Target, the nascent polypeptide-associated complex subunit alpha-like UBA domain-containing protein from Agaricales: MEDAFRPGGFLEKPPIKHSAAPAKESVTLKKEDVDVIVHEFEVTKAQAEKILSEAGGDLKQALESLIYPKP

Starting antibody Fv: VH: EVQLVESGGGLVQPGGSLRLSCAASGLTFRKRLVSWVRQAPGKGLEWVSVFITSTLKNNADSVKGRFTISRDNSKNTLYLQMNSLRAEDTAVYYCARGNDEGGFDVWGQGTTVTVSS VL: DIQMTQSPSSLSASVGDRVTITCRASQSISNRLNWYQQKPGKAPKLLIYAVSNLQSGVPSRFSGSGSGTDFTLTISSLQPEDFAIYYCQEEDILGLYVTFGPGTKVDIK

Predicted starting complex, target first:
């Protein structure tokens, strides 16, 4: 997950944004679900939020991606 | 070096309780699907319970309301609390841990539960 | 819940035979369909995971295929150590369940 290298300058006109705040904020995440992923899978809060957001806020789908990671 | 060891089996009367333990060494239960699977004498494999997290777990219908699966990550141990035991619960109980690509790739030797008056 | 069936329930075969075992799910399942071998007094051993992937240490004479509701385990040339009971098994994280087929006994003819 190499999202930090994108802020370099003026690639394409980014949307009206505030630095590198990515689209992960488009989904409302339940704190208890984030906490479950952090505690059970030993990942950071940021990692858990990203995984849960990519699953559309659905904990079961997030857990599926954690149990069976892609190649 | 990788090992699962079940314990806690024994002879118990109908209506009784037992707690099975499954201790892991050389491997972790975290990030993995873990399960209890039983086999009655001369019968096939029957899934009993599955655990992902303390809030995302499930039991087979035949044991729902009577059995409770849990995991203590600090002890690297999976548990099965069995209440209201019945004769049909008589079986060898296996602990199994899932692979990150599918299937249960690590199994214990099993512990025997006999429910008989 | 998903029910799994296996066909045949038992078979007799000779060393060197090609053996095919089928597993059928009561409704379409994902590709998390696995195959196990079990010998008397032993825990099951994973052979094939995710339909067609050979588990490490399993001889290449074992193979798996299928999709949807119909899945097959094939032993291309049966060996003396292959006489055992074979189980298919499905796992579904979204449904929080695991299901085993009833088993297929492969016996010496």
């Amino acid at each position: 997950m190499e999202d930090a290298f994108r802020p370099g300058g003026f690639l394409e006109k980014p949307p009206i944004k505030h630095s590198a705040a990515p689209a992960k904020e488009s989904v409302t995440l339940k704190k208890e679900d984030v906490d479950v992923i952090v505690h059970e899978f030993e990942v950071t809060k940021a990692q858990a939020e990203k995984i849960l957001s990519e699953a559309g806020g659905d904990l079961k789908q997030a857990l599926e991606s954690l149990i069976y990671p892609k190649p | 070096e990788v090992q699962l060891v079940e314990s806690g089996g024994g002879l118990v009367q109908p209506g009784g309780s037992l707690r099975l333990s499954c201790a892991a060494s050389g491997l972790t239960f975290r990030k993995r699907l873990v399960s209890w699977v039983r086999q009655a004498p001369g019968k096939g494999l029957e899934w009993v319970s599955v655990f992902i997290t303390s809030t995302l777990k499930n039991n087979a219908d035949s044991v729902k309301g009577r059995f409770t699966i849990s995991r203590d990550n600090s002890k690297n141990t999976l548990y099965l609390q069995m209440n209201s035991l019945r004769a049909e619960d008589t079986a060898v109980y296996y602990c199994a841990r899932g692979n990150d690509e599918g299937g249960f790739d690590v199994w214990g030797q099993g512990t025997t539960v006999t429910v008989s008056s | 819940d998903i029910q799994m069936t296996q066909s045949p329930s038992s078979l007799s075969a000779s060393v060197g035979d090609r053996v095919t075992i089928t597993c059928r799910a009561s409704q379409s399942i994902s590709n998390r369909l696995n195959w196990y071998q079990q010998k008397p007094g032993k825990a099951p051993k994973l052979l094939i995971y995710a339909v067609s992937n050979l588990q490490s240490g399993v001889p290449s004479r074992f193979s798996g295929s299928g999709s949807g509701t119909d899945f097959t385990l094939t032993i291309s040339s049966l060996q003396p150590e292959d006489f055992a009971i074979y189980y298919c098994q499905e796992e579904d994280i979204l449904g929080l369940y695991v299901t085993f087929g009833p088993g297929t006994k492969v016996d010496i003819k």

The site was largely helical. On the target, it combined acidic residues (Glu40, Glu42, Glu64), nonpolar side chains (Val36, Phe41, Leu59, Leu63, Ile67), Lys60 and Tyr68. Numbering is sequential along each chain. All structures and binding effects were computed, and none was measured experimentally.

## Trial 1

Heavy-chain G102E with light-chain L96F sharply reduced predicted binding. Light-chain Leu96 had rested against target Lys60, while heavy-chain Gly102 only grazed target Tyr68. Both side chains grew, but the variant could not be placed reliably, leaving the cause unresolved.

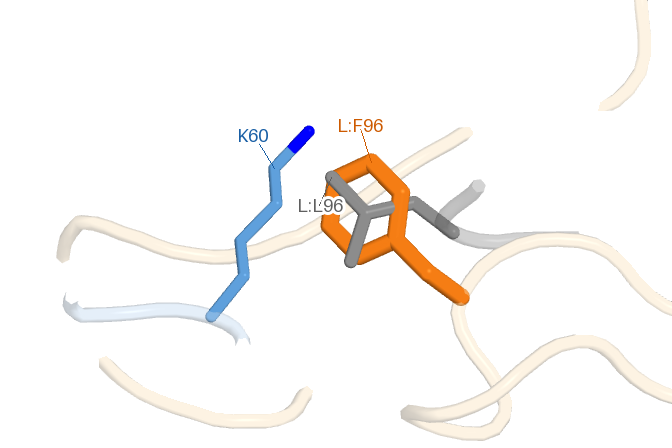
Light-chain L96F overlaid on the parent pose near target Lys60, with the old side chain gray, the new one orange and the target blue. Dashes in these pictures mark polar contacts in a single prediction; the text follows the consensus of the predictions, so the two can differ.

## Trial 2

With heavy-chain S54Y/N99I, predicted affinity fell steeply. The original residues lay at the interface margin, near target Glu40 and Tyr68 respectively. Their bulkier replacements may not have fitted, although no dependable pose emerged to show this.

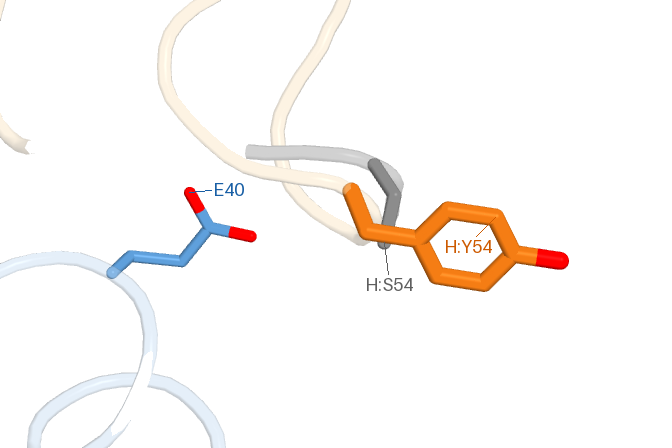
Heavy-chain S54Y overlaid on the parent pose near target Glu40.

## Trial 3

Light-chain R32K was predicted to strengthen binding and was carried forward. Lysine kept arginine's salt bridge to target Glu64 but gave up its packing against Glu64 and Tyr68. Light-chain Ile93 exchanged target Ile67 and Tyr68 for Lys60 and Gln61, suggesting that the slimmer cation let CDR-L3 settle differently.

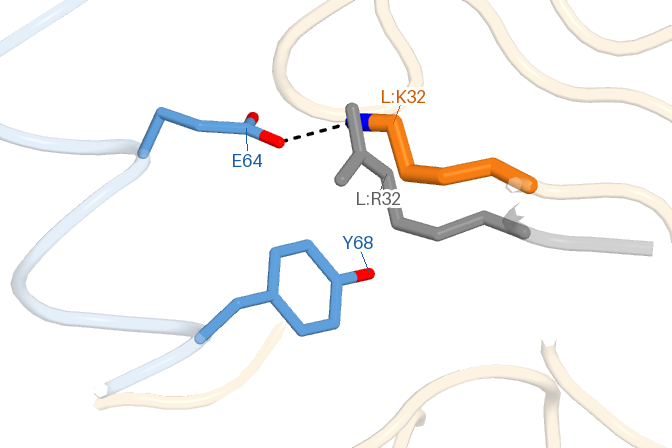
Light-chain R32K with target Glu64 and Tyr68.

## Trial 4

Heavy-chain R30Y/D100M weakened the modelled interaction. Uncharged Tyr30 lost arginine's salt bridge to target Glu42 and its hydrogen bonds to the target backbone. The pose shifted, and Met100 reached target Glu40 and Phe41, apparently without making up for the losses.

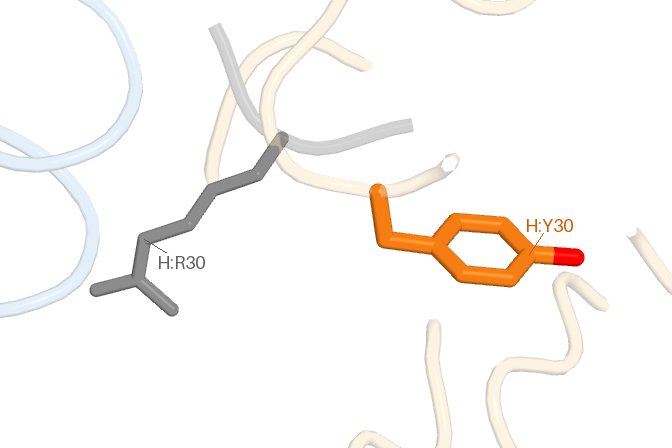
Heavy-chain R30Y, with the parent overlaid on the new pose and no target residue close enough to draw.

## Trial 5

Predicted affinity fell with heavy-chain T55N/G102D. Asn55 improved on threonine's glancing contact, packing against target Val36 and hydrogen-bonding to Asp33 and the Glu32 backbone. However, Asp102 remained marginal beside target Tyr68, which lost its hydrogen bond to light-chain Glu91. That loss may have outweighed the gains.

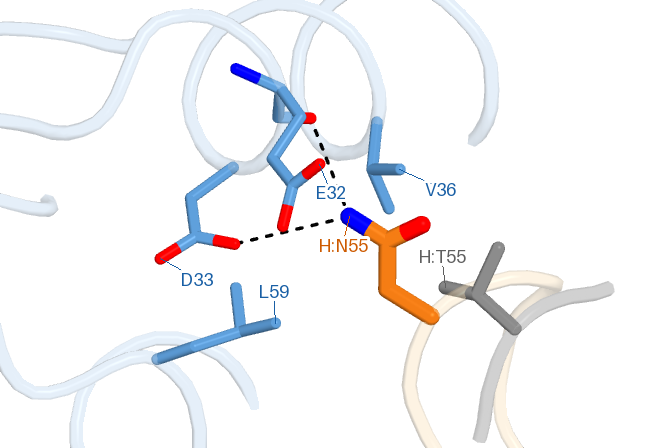
Heavy-chain T55N with target Glu32, Asp33, Val36 and Leu59.

## Trial 6

Heavy-chain L56V with light-chain L94I improved predicted binding, and both entered the parent sequence. Heavy-chain residue 56 moved from target Lys60 to Leu59 and Leu63, and heavy-chain Ile52 gained target Leu63 and Ile67. Light-chain Ile94 lay along target Lys60, Gln61 and Glu64, without leucine's Leu63 contact or backbone hydrogen bond. Better nonpolar packing plausibly compensated, even as light-chain Lys32 traded its salt bridge for contact with target Tyr68.

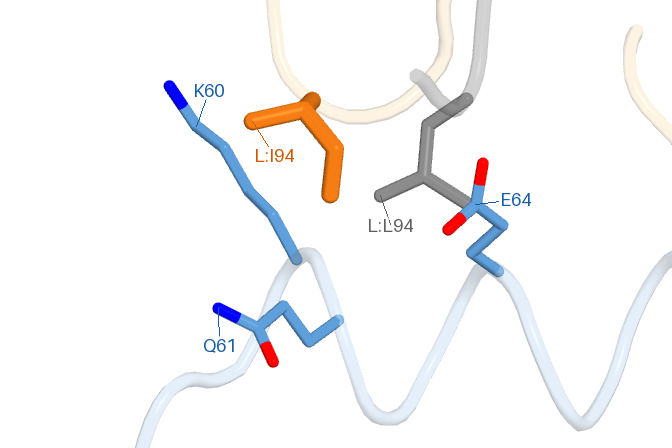
Light-chain L94I with target Lys60, Gln61 and Glu64, the parent overlaid on the new pose.

## Trial 7

Heavy-chain T55V left predicted binding essentially unchanged and was not retained. Replacing a hydroxyl with a methyl group turned a glancing contact with target Val36 into packing, which apparently contributed little.

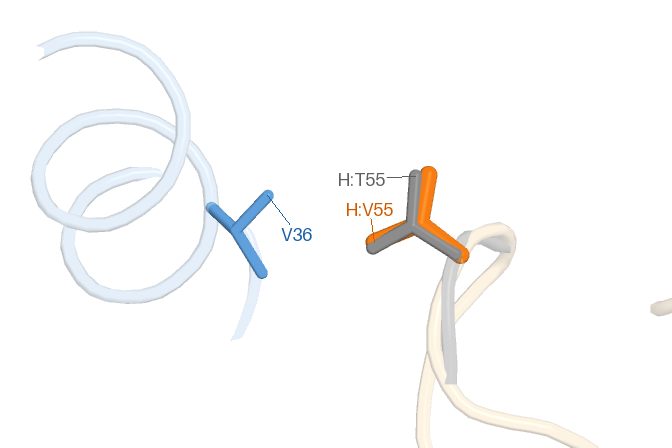
Heavy-chain T55V with target Val36, the parent overlaid on the new pose.

## Trial 8

Heavy-chain R30K/T53V was expected to enhance affinity and became the parent sequence. Lys30 preserved the salt bridge to target Glu42 and added a hydrogen bond to the His39 backbone. Val53 met the same target residues as threonine (Val36, Glu40, Leu63), perhaps suiting this partly nonpolar spot by shedding the hydroxyl. The two contributions were not separated.

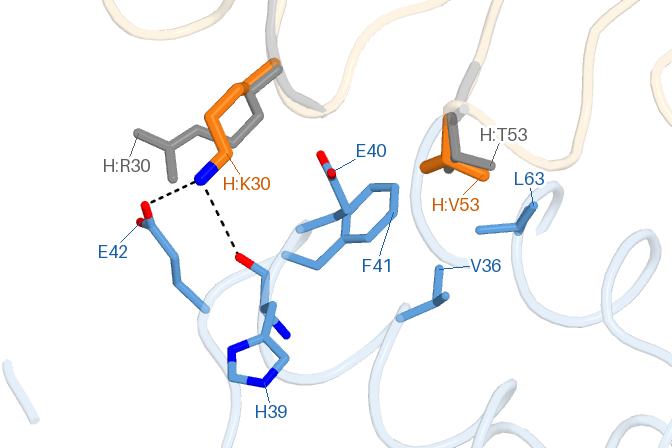
Heavy-chain R30K/T53V with target Val36, His39 to Glu42 and Leu63, the parent overlaid on the new pose.

## Trial 9

The modelled interaction became much weaker with heavy-chain G102D and light-chain I94L. Asp102 made no lasting contact, and the restored Leu94 swapped target Gln61 for Leu63. Light-chain Lys32 left target Tyr68, and heavy-chain Lys31 lost a salt bridge to target Glu42. An added carboxylate might be unwelcome near this acidic site, but the reversion could also have been responsible.

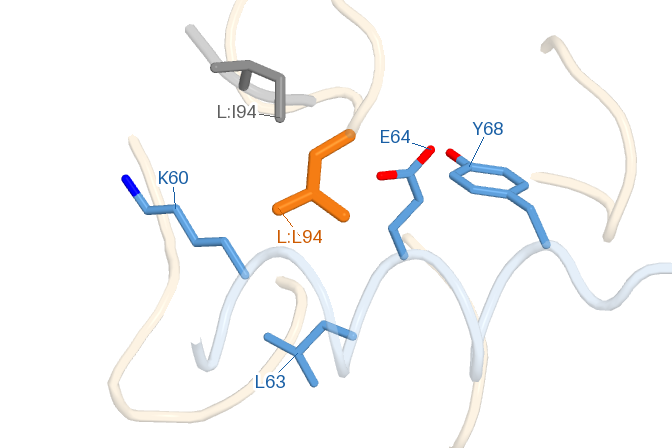
Light-chain I94L with target Lys60, Leu63, Glu64 and Tyr68, the parent overlaid on the new pose.

## Trial 10

Heavy-chain V53W with light-chain L96E greatly lowered predicted affinity. Light-chain Glu96 added a salt bridge to its packing against target Lys60. Heavy-chain Trp53 kept target Val36 and Glu40 but lost Leu63, suggesting that the indole was too large to sit where valine had.

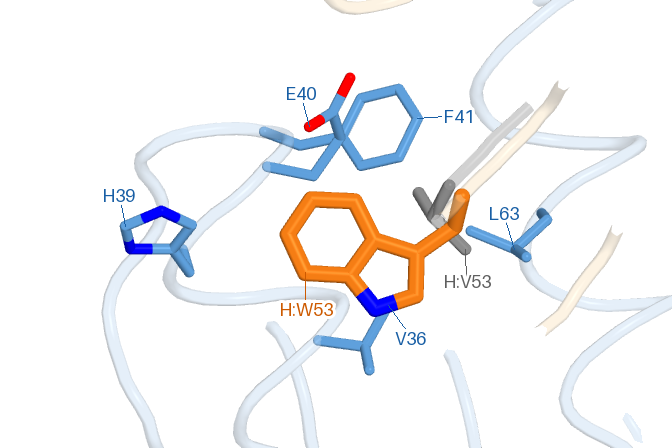
Heavy-chain V53W with target Val36, His39, Glu40, Phe41 and Leu63.

## Trial 11

Predicted affinity rose with heavy-chain D100T and light-chain L96V, which were both kept. Like their predecessors, heavy-chain Thr100 only skimmed target Ile67, Tyr68 and Pro69, and light-chain Val96 packed against target Lys60. The gains appeared elsewhere, as heavy-chain Lys30, Val53 and Val56 added packing against target Glu42, Phe41 and Lys60 respectively. Less negative charge or less bulk may have allowed closer seating.

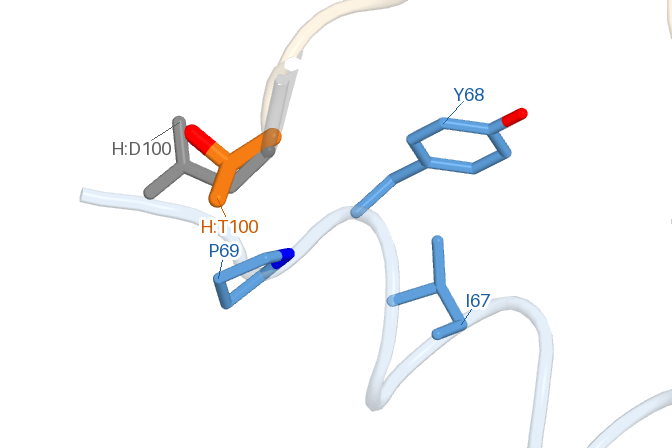
Heavy-chain D100T with target Ile67, Tyr68 and Pro69.

## Trial 12

Light-chain K32F/I94N was predicted to weaken binding. Phe32 retained lysine's contact with target Tyr68. Asn94 hydrogen-bonded to target Glu64 but surrendered isoleucine's packing along Lys60, Gln61 and Glu64, probably a poor exchange. Heavy-chain Lys30 also lost its hydrogen bond to target His39.

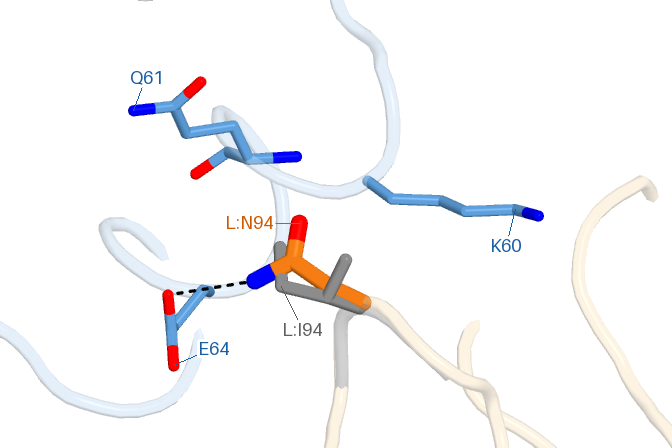
Light-chain I94N with target Lys60, Gln61 and Glu64.

## Trial 13

Heavy-chain K30H with light-chain I93L reduced predicted binding. Shorter and mostly neutral, heavy-chain His30 only brushed target Glu40 and Glu42, forming neither lysine's salt bridge nor its hydrogen bond. Light-chain Leu93 kept target Glu64, Ile67 and Tyr68 but lost Leu63. Either change could have mattered.

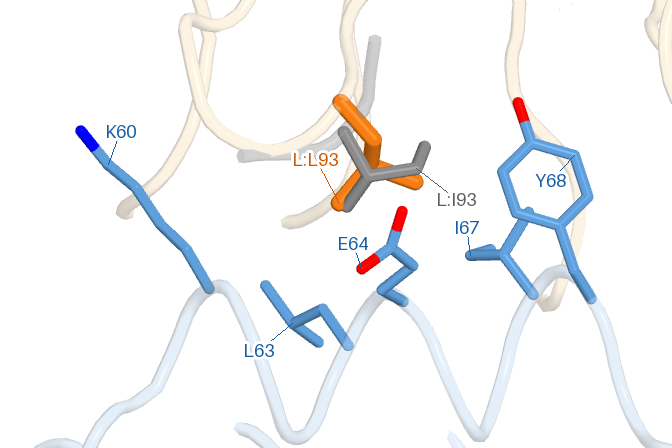
Light-chain I93L with target Lys60, Leu63, Glu64, Ile67 and Tyr68.

## Trial 14

For heavy-chain V56A/N99Q, the modelled interaction was far weaker. Val56 had covered target Leu59, Lys60 and Leu63, whereas Asn99 was peripheral. Alanine may have left that surface underfilled, but the pose was too uncertain to tell.

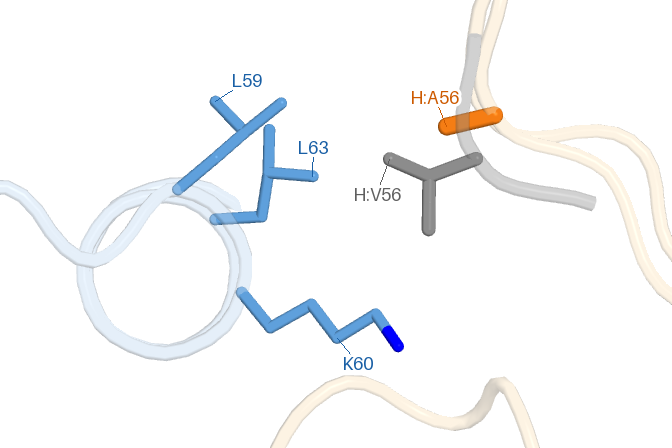
Heavy-chain V56A overlaid on the parent pose near target Leu59, Lys60 and Leu63.

## Trial 15

Heavy-chain I52E with light-chain I93A was expected to reduce affinity severely. Both isoleucines had packed against target Leu63 and Ile67. No reliable pose was obtained, plausibly because one mutation brought a charge to this hydrophobic patch while the other removed cover from it.

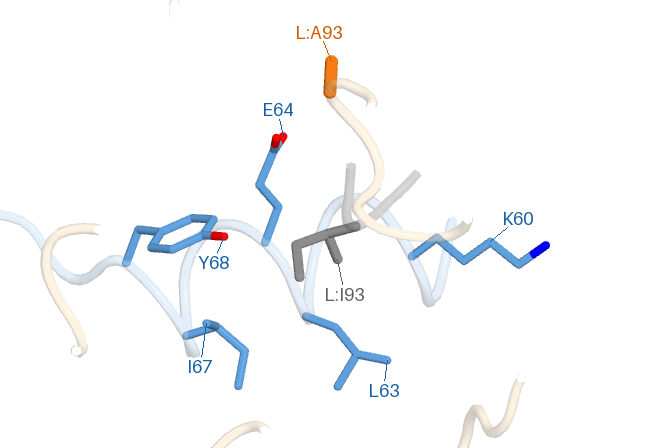
Light-chain I93A overlaid on the parent pose near target Lys60, Leu63, Glu64, Ile67 and Tyr68.

## Trial 16

With heavy-chain K30S/S54P, predicted affinity held about level, and the parent sequence was retained. Ser30 lost lysine's contacts with target His39, Glu40 and Glu42, while Pro54 replaced a backbone hydrogen bond to target Glu40 with packing. Either the salt bridge was dispensable or proline compensated, perhaps by stiffening CDR-H2.

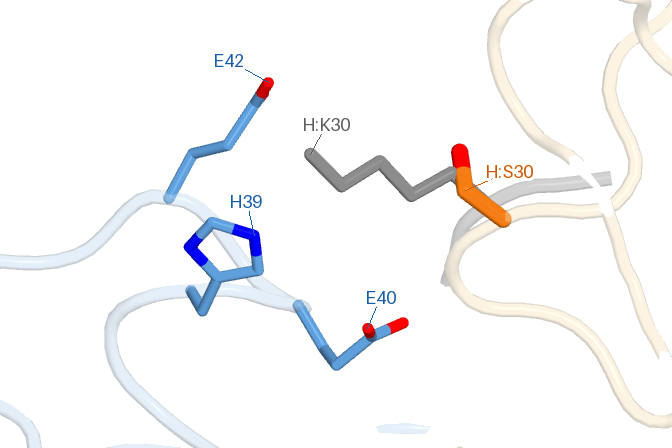
Heavy-chain K30S with target His39, Glu40 and Glu42.

## Trial 17

Heavy-chain S54Y/V56F caused a large fall in predicted affinity. Tyr54 packed against target Val36 and Glu40 in place of serine's backbone hydrogen bond, and Phe56 touched the same residues as valine. Light-chain Val96 lost target Lys60, hinting that the rings hindered close approach.

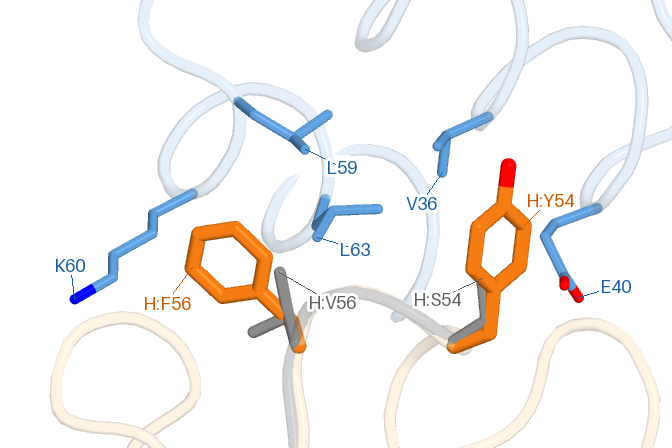
Heavy-chain S54Y/V56F with target Val36, Glu40, Leu59, Lys60 and Leu63, the parent overlaid on the new pose.

## Final design

The best design came from trial 11 and carried heavy-chain R30K/T53V/L56V/D100T and light-chain R32K/L94I/L96V. Its interface was confidently modelled, and its predicted binding was far stronger than that of the starting antibody.

Final sequence: VH: EVQLVESGGGLVQPGGSLRLSCAASGLTFKKRLVSWVRQAPGKGLEWVSVFIVSTVKNNADSVKGRFTISRDNSKNTLYLQMNSLRAEDTAVYYCARGNTEGGFDVWGQGTTVTVSS VL: DIQMTQSPSSLSASVGDRVTITCRASQSISNKLNWYQQKPGKAPKLLIYAVSNLQSGVPSRFSGSGSGTDFTLTISSLQPEDFAIYYCQEEDIIGVYVTFGPGTKVDIK

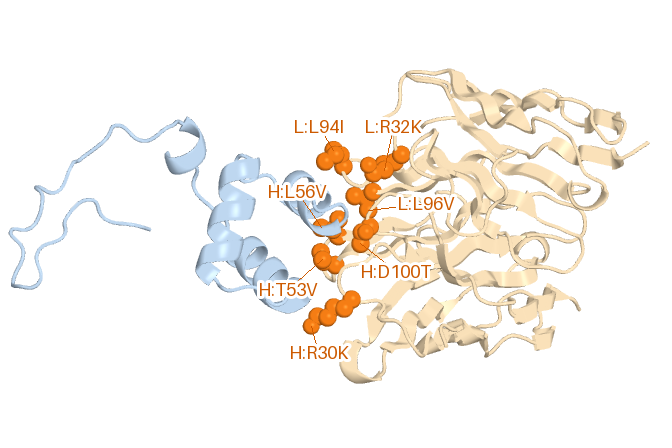
The final complex, with the target pale blue, the antibody pale orange and side chains that differ from the start as orange spheres.

## What the target favored

The predictions favored compact, β-branched nonpolar side chains around target Leu63. Heavy-chain Ile52, Val53 and Val56 and light-chain Ile93 converged there and extended over target Val36, Phe41, Leu59 and Ile67. Light-chain Ile94 and Val96 covered neighboring target Lys60.

Polar contacts flanked this core. Heavy-chain Lys30, Lys31 and framework Arg71 paired with target Glu42 and Glu40, although serine was tolerated at position 30 alongside Pro54. Target Tyr68 was held by a hydrogen bond from light-chain Glu91 and by light-chain Lys32, which was preferred to arginine.

The predictions disfavored variants with aromatic residues at heavy-chain 53, 54 or 56, acids at heavy-chain 52 or 102, or alanine at heavy-chain 56 or light-chain 93. Each was tested with another mutation, so individual effects remained inferences. Overall, the models favored close nonpolar fit, and an added hydrogen bond or salt bridge did not by itself ensure a gain.